Mutations in a minibinder against a Bacillales post-transcriptional regulator

The target is a post-transcriptional regulator from Bacillales.

Target sequence: MAKMNHPYESYYVKVRPFLKSKREEFQMVGLNAVTEEDIWGTLTKNKWKRPQDNIHLHELVADIVTFSSNQFMTFQMVEAYKSPSLFEPLSEEELKELLKE

Starting binder sequence: SREGMTPEEKQAADNLAEAKMFEALGKSLEAKSQAKIAEIRRNSPPGDPDALRKVATIKRALKRVMLAILEMMLELVPPSMKPGVIAGIKAVQ

Folding the sequences together gives this model.
Amino acid sequence: MAKMNHPYESYYVKVRPFLKSKREEFQMVGLNAVTEEDIWGTLTKNKWKRPQDNIHLHELVADIVTFSSNQFMTFQMVEAYKSPSLFEPLSEEELKELLKE
Amino acid sequence: SREGMTPEEKQAADNLAEAKMFEALGKSLEAKSQAKIAEIRRNSPPGDPDALRKVATIKRALKRVMLAILEMMLELVPPSMKPGVIAGIKAVQ
Repeated sequence: MAKMNHPYESYYVKVRPFLKSKREEFQMVGLNAVTEEDIWGTLTKNKWKRPQDNIHLHELVADIVTFSSNQFMTFQMVEAYKSPSLFEPLSEEELKELLKE
Repeated sequence: SREGMTPEEKQAADNLAEAKMFEALGKSLEAKSQAKIAEIRRNSPPGDPDALRKVATIKRALKRVMLAILEMMLELVPPSMKPGVIAGIKAVQ
């Protein structure tokens, strides 16, 4: 599936130094496999899900520098929870049988 | 106000306003970092290795972010203000 560019994509190069610093911060707290692209992608999918038309560069930088490892892990857990499960939801009939009517 | 400005003057004014917002962000982050350091020291015995490590981590992170903020400001401020920003960069290094 083709991936659509996020409206903030044009800022990526300019804010890369802040993504690098954030990646290094995450590595210090044990998130050793996280990349700049992972951080960017998590922000675009979650914090910037509804991007502003007239956002200022300092606002993007503020969002990046205040983005915590706890917030990152929370978003990653939410994304994993939304992933298709190997287990399908129980039907009404299956649920009734489980509950021993 | 802005109606008497050339497009170039308007851009320079907008750039300077952006630089001032970056300066405010840097001051806010420095204050938060200093408050966190003070809290760690208040809640730890003298010379606690974990506290020393946390403080060093906060200081390294603040230094990297402050340098990046100052580099952004350097691109935005007018030539008359660039020496002051450069001095700030050297002071953080």

All structures and mutational effects described here are computed predictions, not measurements.

The first trial is A68W, in the binder's second helix, and this variant is predicted to recognize the target far more poorly than its parent, the starting design. Binder Ala68 rests against target Phe18, whereas the tryptophan variant cannot be placed reliably on the target. A rigid indole is probably hard to fit where a methyl group meets that ring.

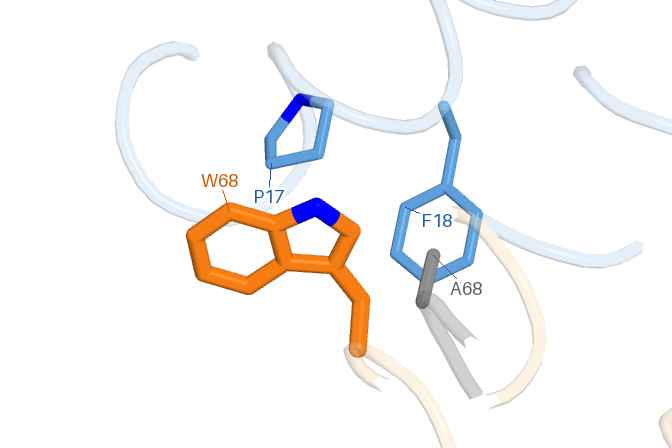
A68W beside target Pro17 and Phe18, with the old side chain in gray, the new one in orange and target residues in blue. The close-ups each come from a single predicted structure, whose polar contacts are dashed; only those that persist from model to model count as bonds in the text.

With R64I, also in the second helix, the modelled association seems to deteriorate. Binder Arg64 lies against target Glu24 and forms a salt bridge with it, while isoleucine only grazes target Pro17, Ser21 and Glu24. The shorter, neutral side chain apparently gives up the charge pair and gains little packing in return.

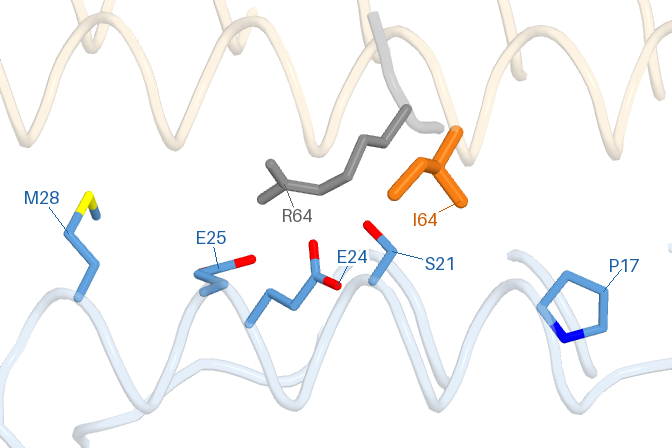
R64I with target Pro17, Ser21, Glu24, Glu25 and Met28.

As long as it carries E75W, the binder is expected to underperform the parent. Binder Glu75, farther along the second helix, just brushes target Lys14, and with tryptophan the binding mode becomes uncertain. Opposite charges attract even without close packing, so the glutamate may contribute more than its marginal contact suggests.

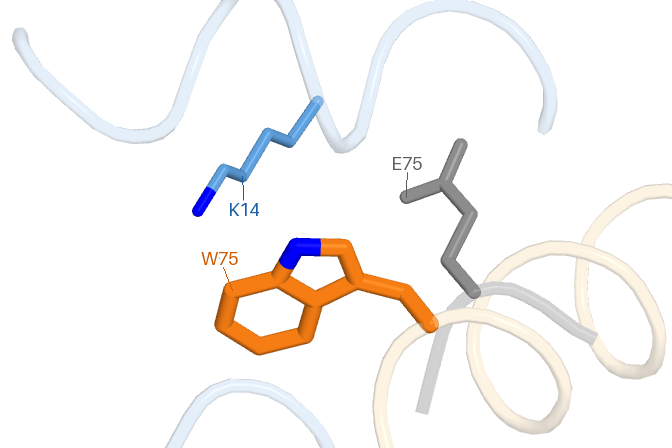
E75W near target Lys14.

In the E18L variant, altered in the first helix, predicted recognition is far poorer. Binder Glu18 hydrogen bonds to the backbone of target Leu57 and His58, and also to the histidine side chain, against which it rests. Leucine can make none of these bonds, a likely reason that no dependable complex emerges.

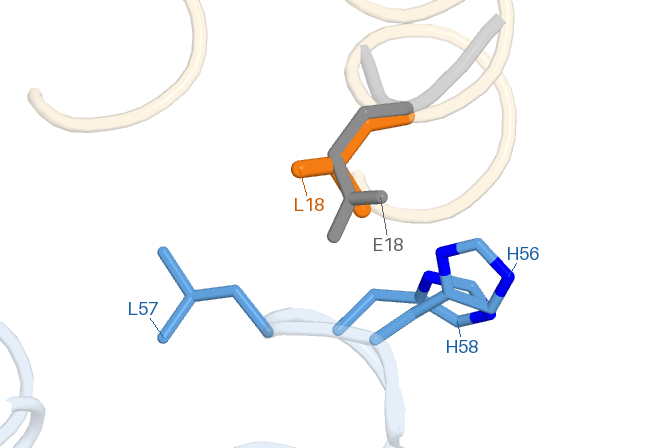
E18L laid onto the parent's pose, with target His56, Leu57 and His58.

With A68F, the computed association seems to deteriorate sharply. Binder Ala68 sits against target Phe18, but phenylalanine there yields no trustworthy arrangement of the chains. Aromatic rings pair well only at a suitable distance and angle, which this part of the helix presumably cannot offer.

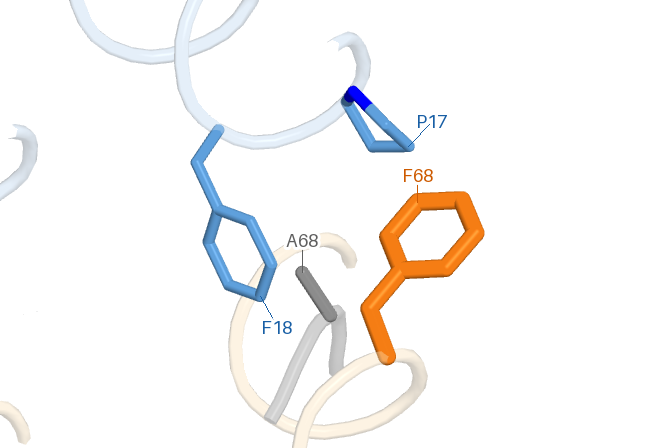
A68F beside target Pro17 and Phe18.

A binder carrying E75K is expected to fall far short of the parent. The light contact between binder Glu75 and target Lys14 gives way to an ill-defined complex. The mutation would put one positive charge near another, so repulsion plausibly replaces attraction at this edge of the interface. That would also explain why reversing the charge costs more than removing it with tryptophan.

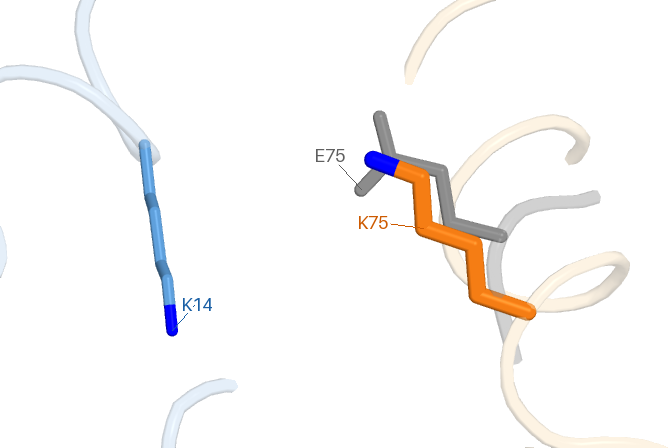
E75K near target Lys14.

In the L25K variant, recognition of the target is predicted to be much poorer. Binder Leu25, in the first helix, covers a hydrophobic patch formed by target Val61, Ala62 and Val65, and with lysine the binder finds no convincing position. These three side chains offer nothing to an ammonium group, which would probably have to shed water without gaining a polar partner.

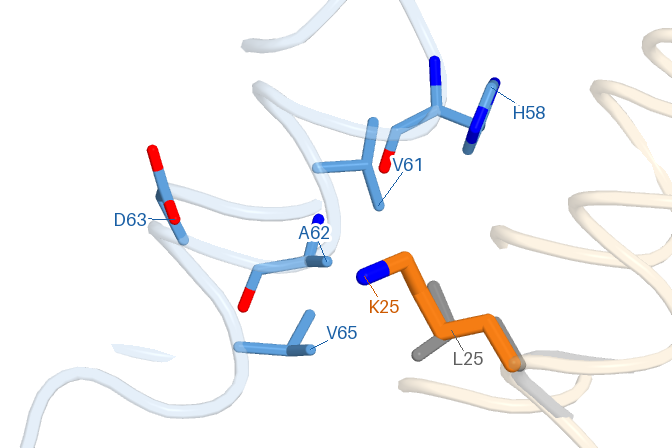
L25K laid onto the parent's pose, with target His58, Val61, Ala62, Asp63 and Val65.

With I69Y, the modelled association seems to weaken. Binder Ile69, in the second helix, meets the ring of target Phe18 alongside binder Ala68, while the placement of the tyrosine variant is too uncertain for its contacts to be read. Tyrosine keeps plenty of nonpolar surface, but it is longer, flatter and tipped with a hydroxyl, so it may fit the space less well.

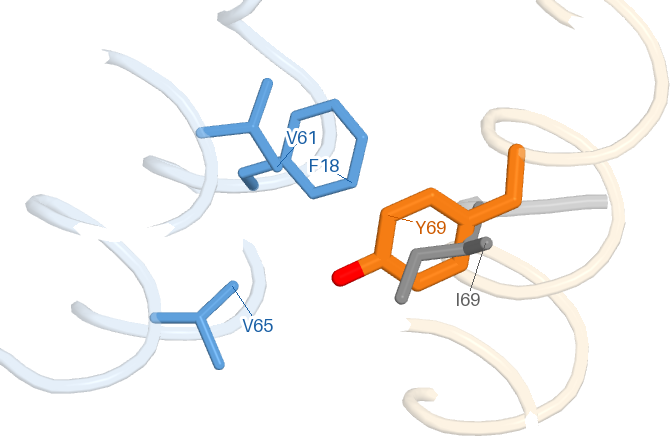
I69Y with target Phe18, Val61 and Val65.

As long as L25R is included, the binder is predicted to lag far behind the parent. The packing of binder Leu25 against target Val61, Ala62 and Val65 is again replaced by an unresolved binding mode. Arginine reaches farther than lysine and spreads its charge more widely, yet it too fares badly, which suggests that this patch needs a nonpolar partner.

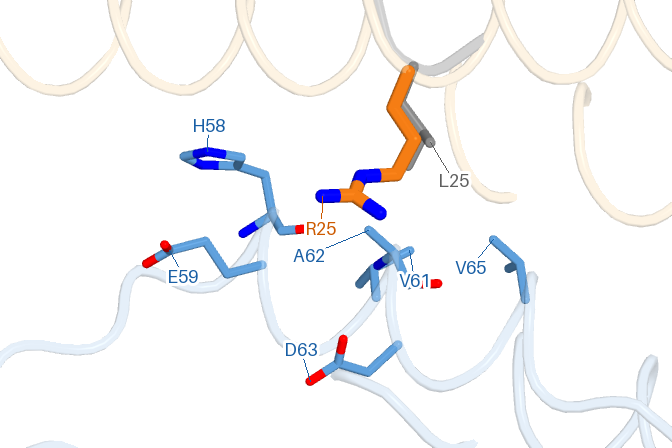
L25R laid onto the parent's pose, with target His58, Glu59, Val61, Ala62, Asp63 and Val65.

In the A68R variant, computed recognition is poorer. Where binder Ala68 makes a compact contact with target Phe18, arginine leaves the orientation of the binder in doubt. The loss is smaller than with either aromatic residue, perhaps because a flexible chain can bend away from a clash, although it still brings a charge to a nonpolar contact.

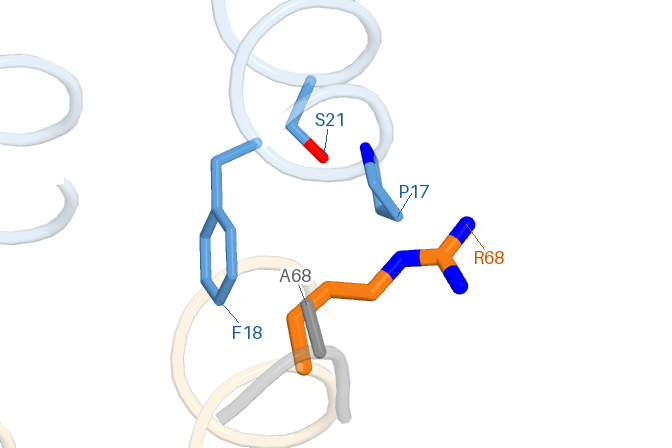
A68R beside target Pro17, Phe18 and Ser21.

With A68M, the predicted association seems to hold at about the parent's level. Methionine keeps the alanine's contact with target Phe18 and extends to target Pro17 and Ser21. Elsewhere, binder Leu25 loses touch with target Val65 and binder Met72 with target Lys14, so the gains and losses may cancel. Position 68 can apparently accept a longer side chain if it is flexible and nonpolar. With no clear advantage, the mutation is not carried forward, and the starting design remains the parent.

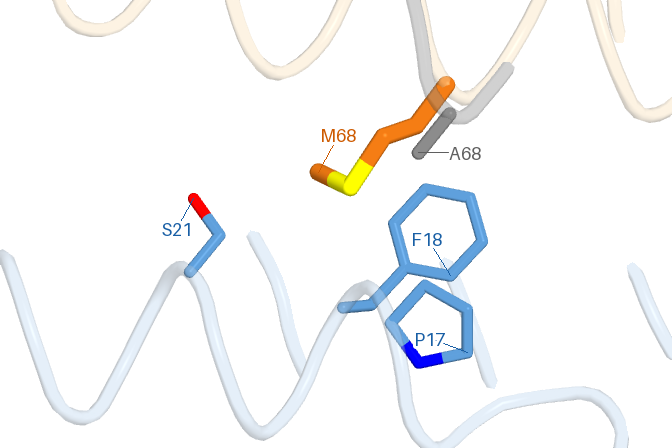
A68M beside target Pro17, Phe18 and Ser21.

A binder that includes I69Q is expected to underperform the parent by a wide margin. Binder Ile69 presents pure hydrocarbon to target Phe18, and the glutamine variant has no reliable docking geometry. Glutamine is generally comfortable in a helix, so the likelier problem is its amide, which needs hydrogen bonds that a phenyl ring cannot readily supply.

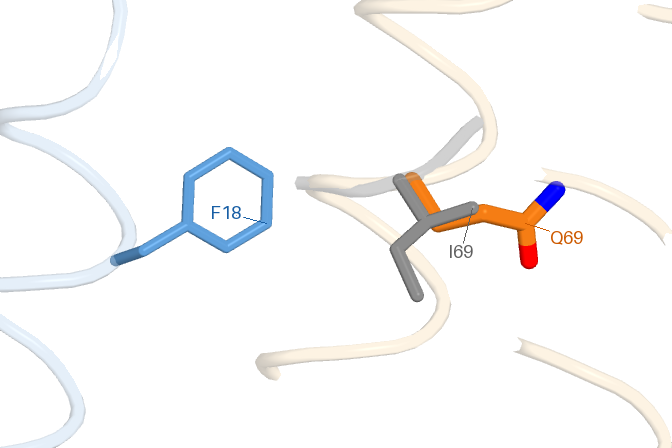
I69Q laid onto the parent's pose, with target Phe18.

In the I69E variant, modelled recognition is also far poorer. The contact of binder Ile69 with target Phe18 gives way to a complex too uncertain to interpret, and a carboxylate would probably be costly to bury there. Both glutamine and glutamate do more harm than tyrosine, which points to hydrophobic surface as the first requirement at this position, with shape as a further one.

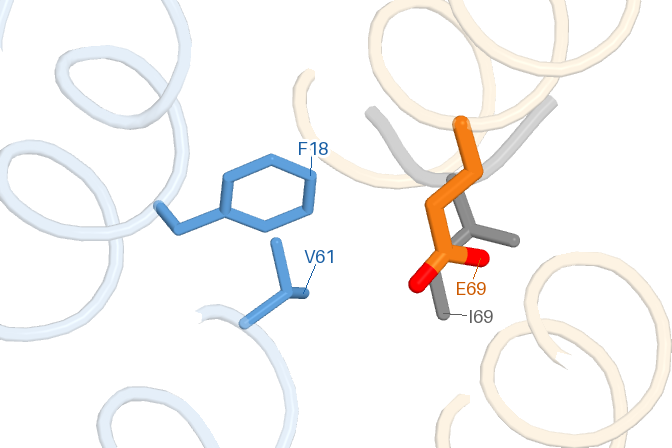
I69E with target Phe18 and Val61.

With E18R, the computed association seems to deteriorate severely. The hydrogen bonds from binder Glu18 to target Leu57 and His58 have no counterpart in the arginine variant, which does not settle into a credible pose. A carboxylate accepts hydrogen bonds from backbone NH groups, whereas a guanidinium group is a donor, so arginine is polar in a way that appears unsuited to this site.

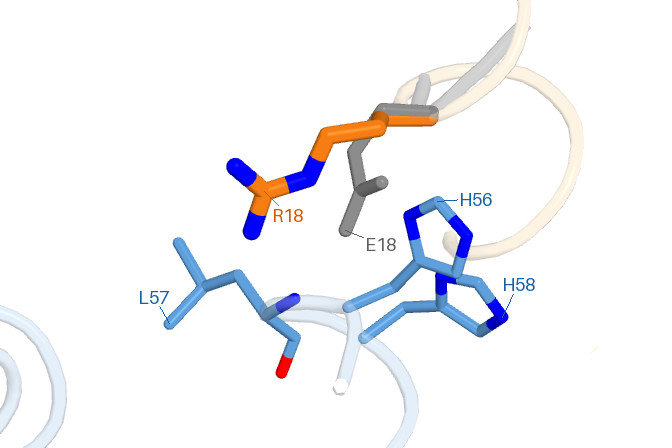
E18R laid onto the parent's pose, with target His56, Leu57 and His58.

As long as it carries E18I, the binder is predicted to bind far less well than the parent. Isoleucine has no polar side-chain atoms to take over the bonds between binder Glu18 and target Leu57 and His58, and the interface again becomes indeterminate. Two aliphatic residues and a basic one all give large losses here, so the most economical reading is that the carboxylate itself helps anchor the first helix.

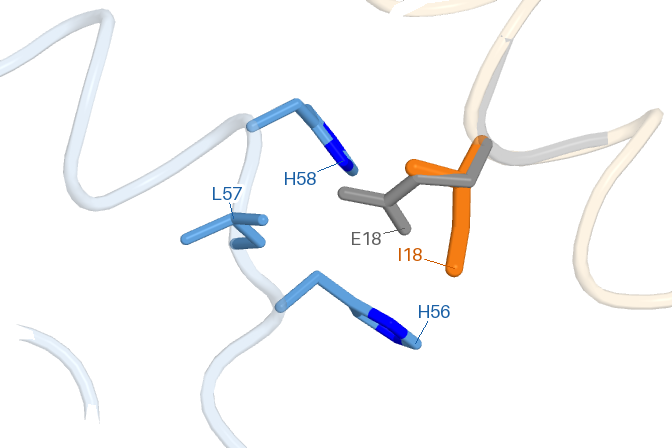
E18I laid onto the parent's pose, with target His56, Leu57 and His58.

In the F22L variant, predicted recognition of the target is far better. Binder Phe22, one helical turn from binder Glu18, lies against target Leu57, His58 and Val61, whereas leucine keeps only the contact with His58. Elsewhere, binder Arg64 gains a hydrogen bond to target Ser21, and binder Leu25 loses its contact with target Val65. These contacts do not readily explain so large a gain, though the smaller side chain may let both helices seat themselves more comfortably. F22L is kept, and this variant becomes the parent.

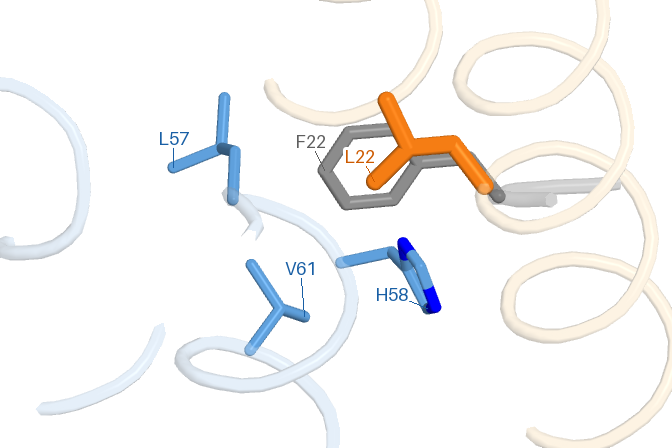
F22L with target Leu57, His58 and Val61.

With V65E added to the second helix of this new parent, the modelled association seems to improve. Binder Val65 rests against target Phe18, and glutamate preserves that contact while also meeting target Ser21 and hydrogen bonding to it. Its methylene groups probably stand in for valine against the ring while the carboxylate reaches the serine. Having that polar partner may be why glutamate suits binder position 65 and not position 69, although both face target Phe18. V65E is carried forward.

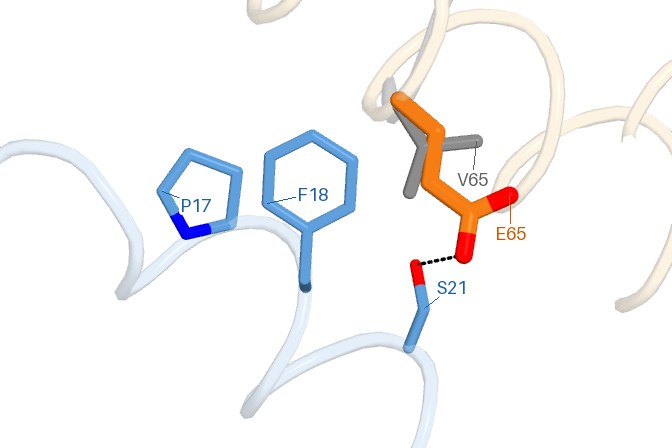
V65E with target Pro17, Phe18 and Ser21.

The best design overall is F22L/V65E. It is predicted to bind far better than the starting design, and its interface is modelled with confidence.

Final binder sequence: SREGMTPEEKQAADNLAEAKMLEALGKSLEAKSQAKIAEIRRNSPPGDPDALRKVATIKRALKREMLAILEMMLELVPPSMKPGVIAGIKAVQ

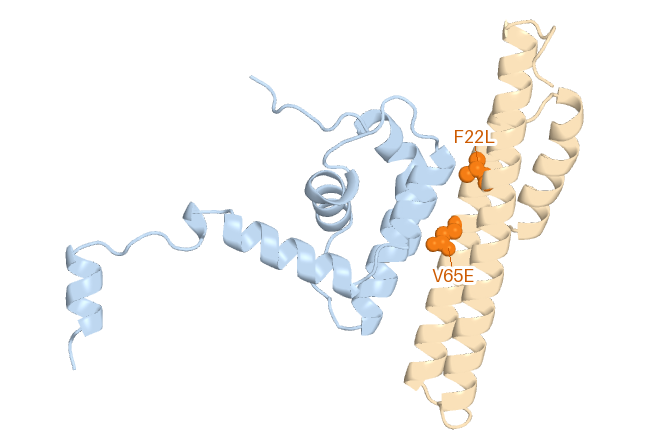
The whole final complex, with the target in pale blue, the binder in pale orange and the side chains of F22L/V65E as orange spheres.

The predictions favor a binder that covers the nonpolar surface around target Phe18 and Val61 and meets the neighboring polar groups with matched partners. On the binder's first helix, that means glutamate at position 18 for the hydrogen bonds to target Leu57 and His58, leucine in preference to phenylalanine at 22, and a hydrophobic residue such as leucine at 25 against target Val61. On the second helix, they favor arginine at 64 for target Glu24 and Ser21, glutamate at 65 for target Phe18 and Ser21, alanine or methionine at 68 and isoleucine at 69 against target Phe18, and glutamate at 75, which forms a salt bridge with target Lys14 in the final model. Other binder residues, including Met21, Leu29, Thr57 and Met72, add packing, but their preferences are untested.

The predictions disfavor aromatic rings or arginine at binder position 68, positive charge at 25, and polar side chains or tyrosine at 69, as well as giving up the charged groups at 18, 64 and 75. Touching more of the target with a larger side chain brings no predicted benefit in itself, and a new polar group appears most useful where the target has a partner within its reach.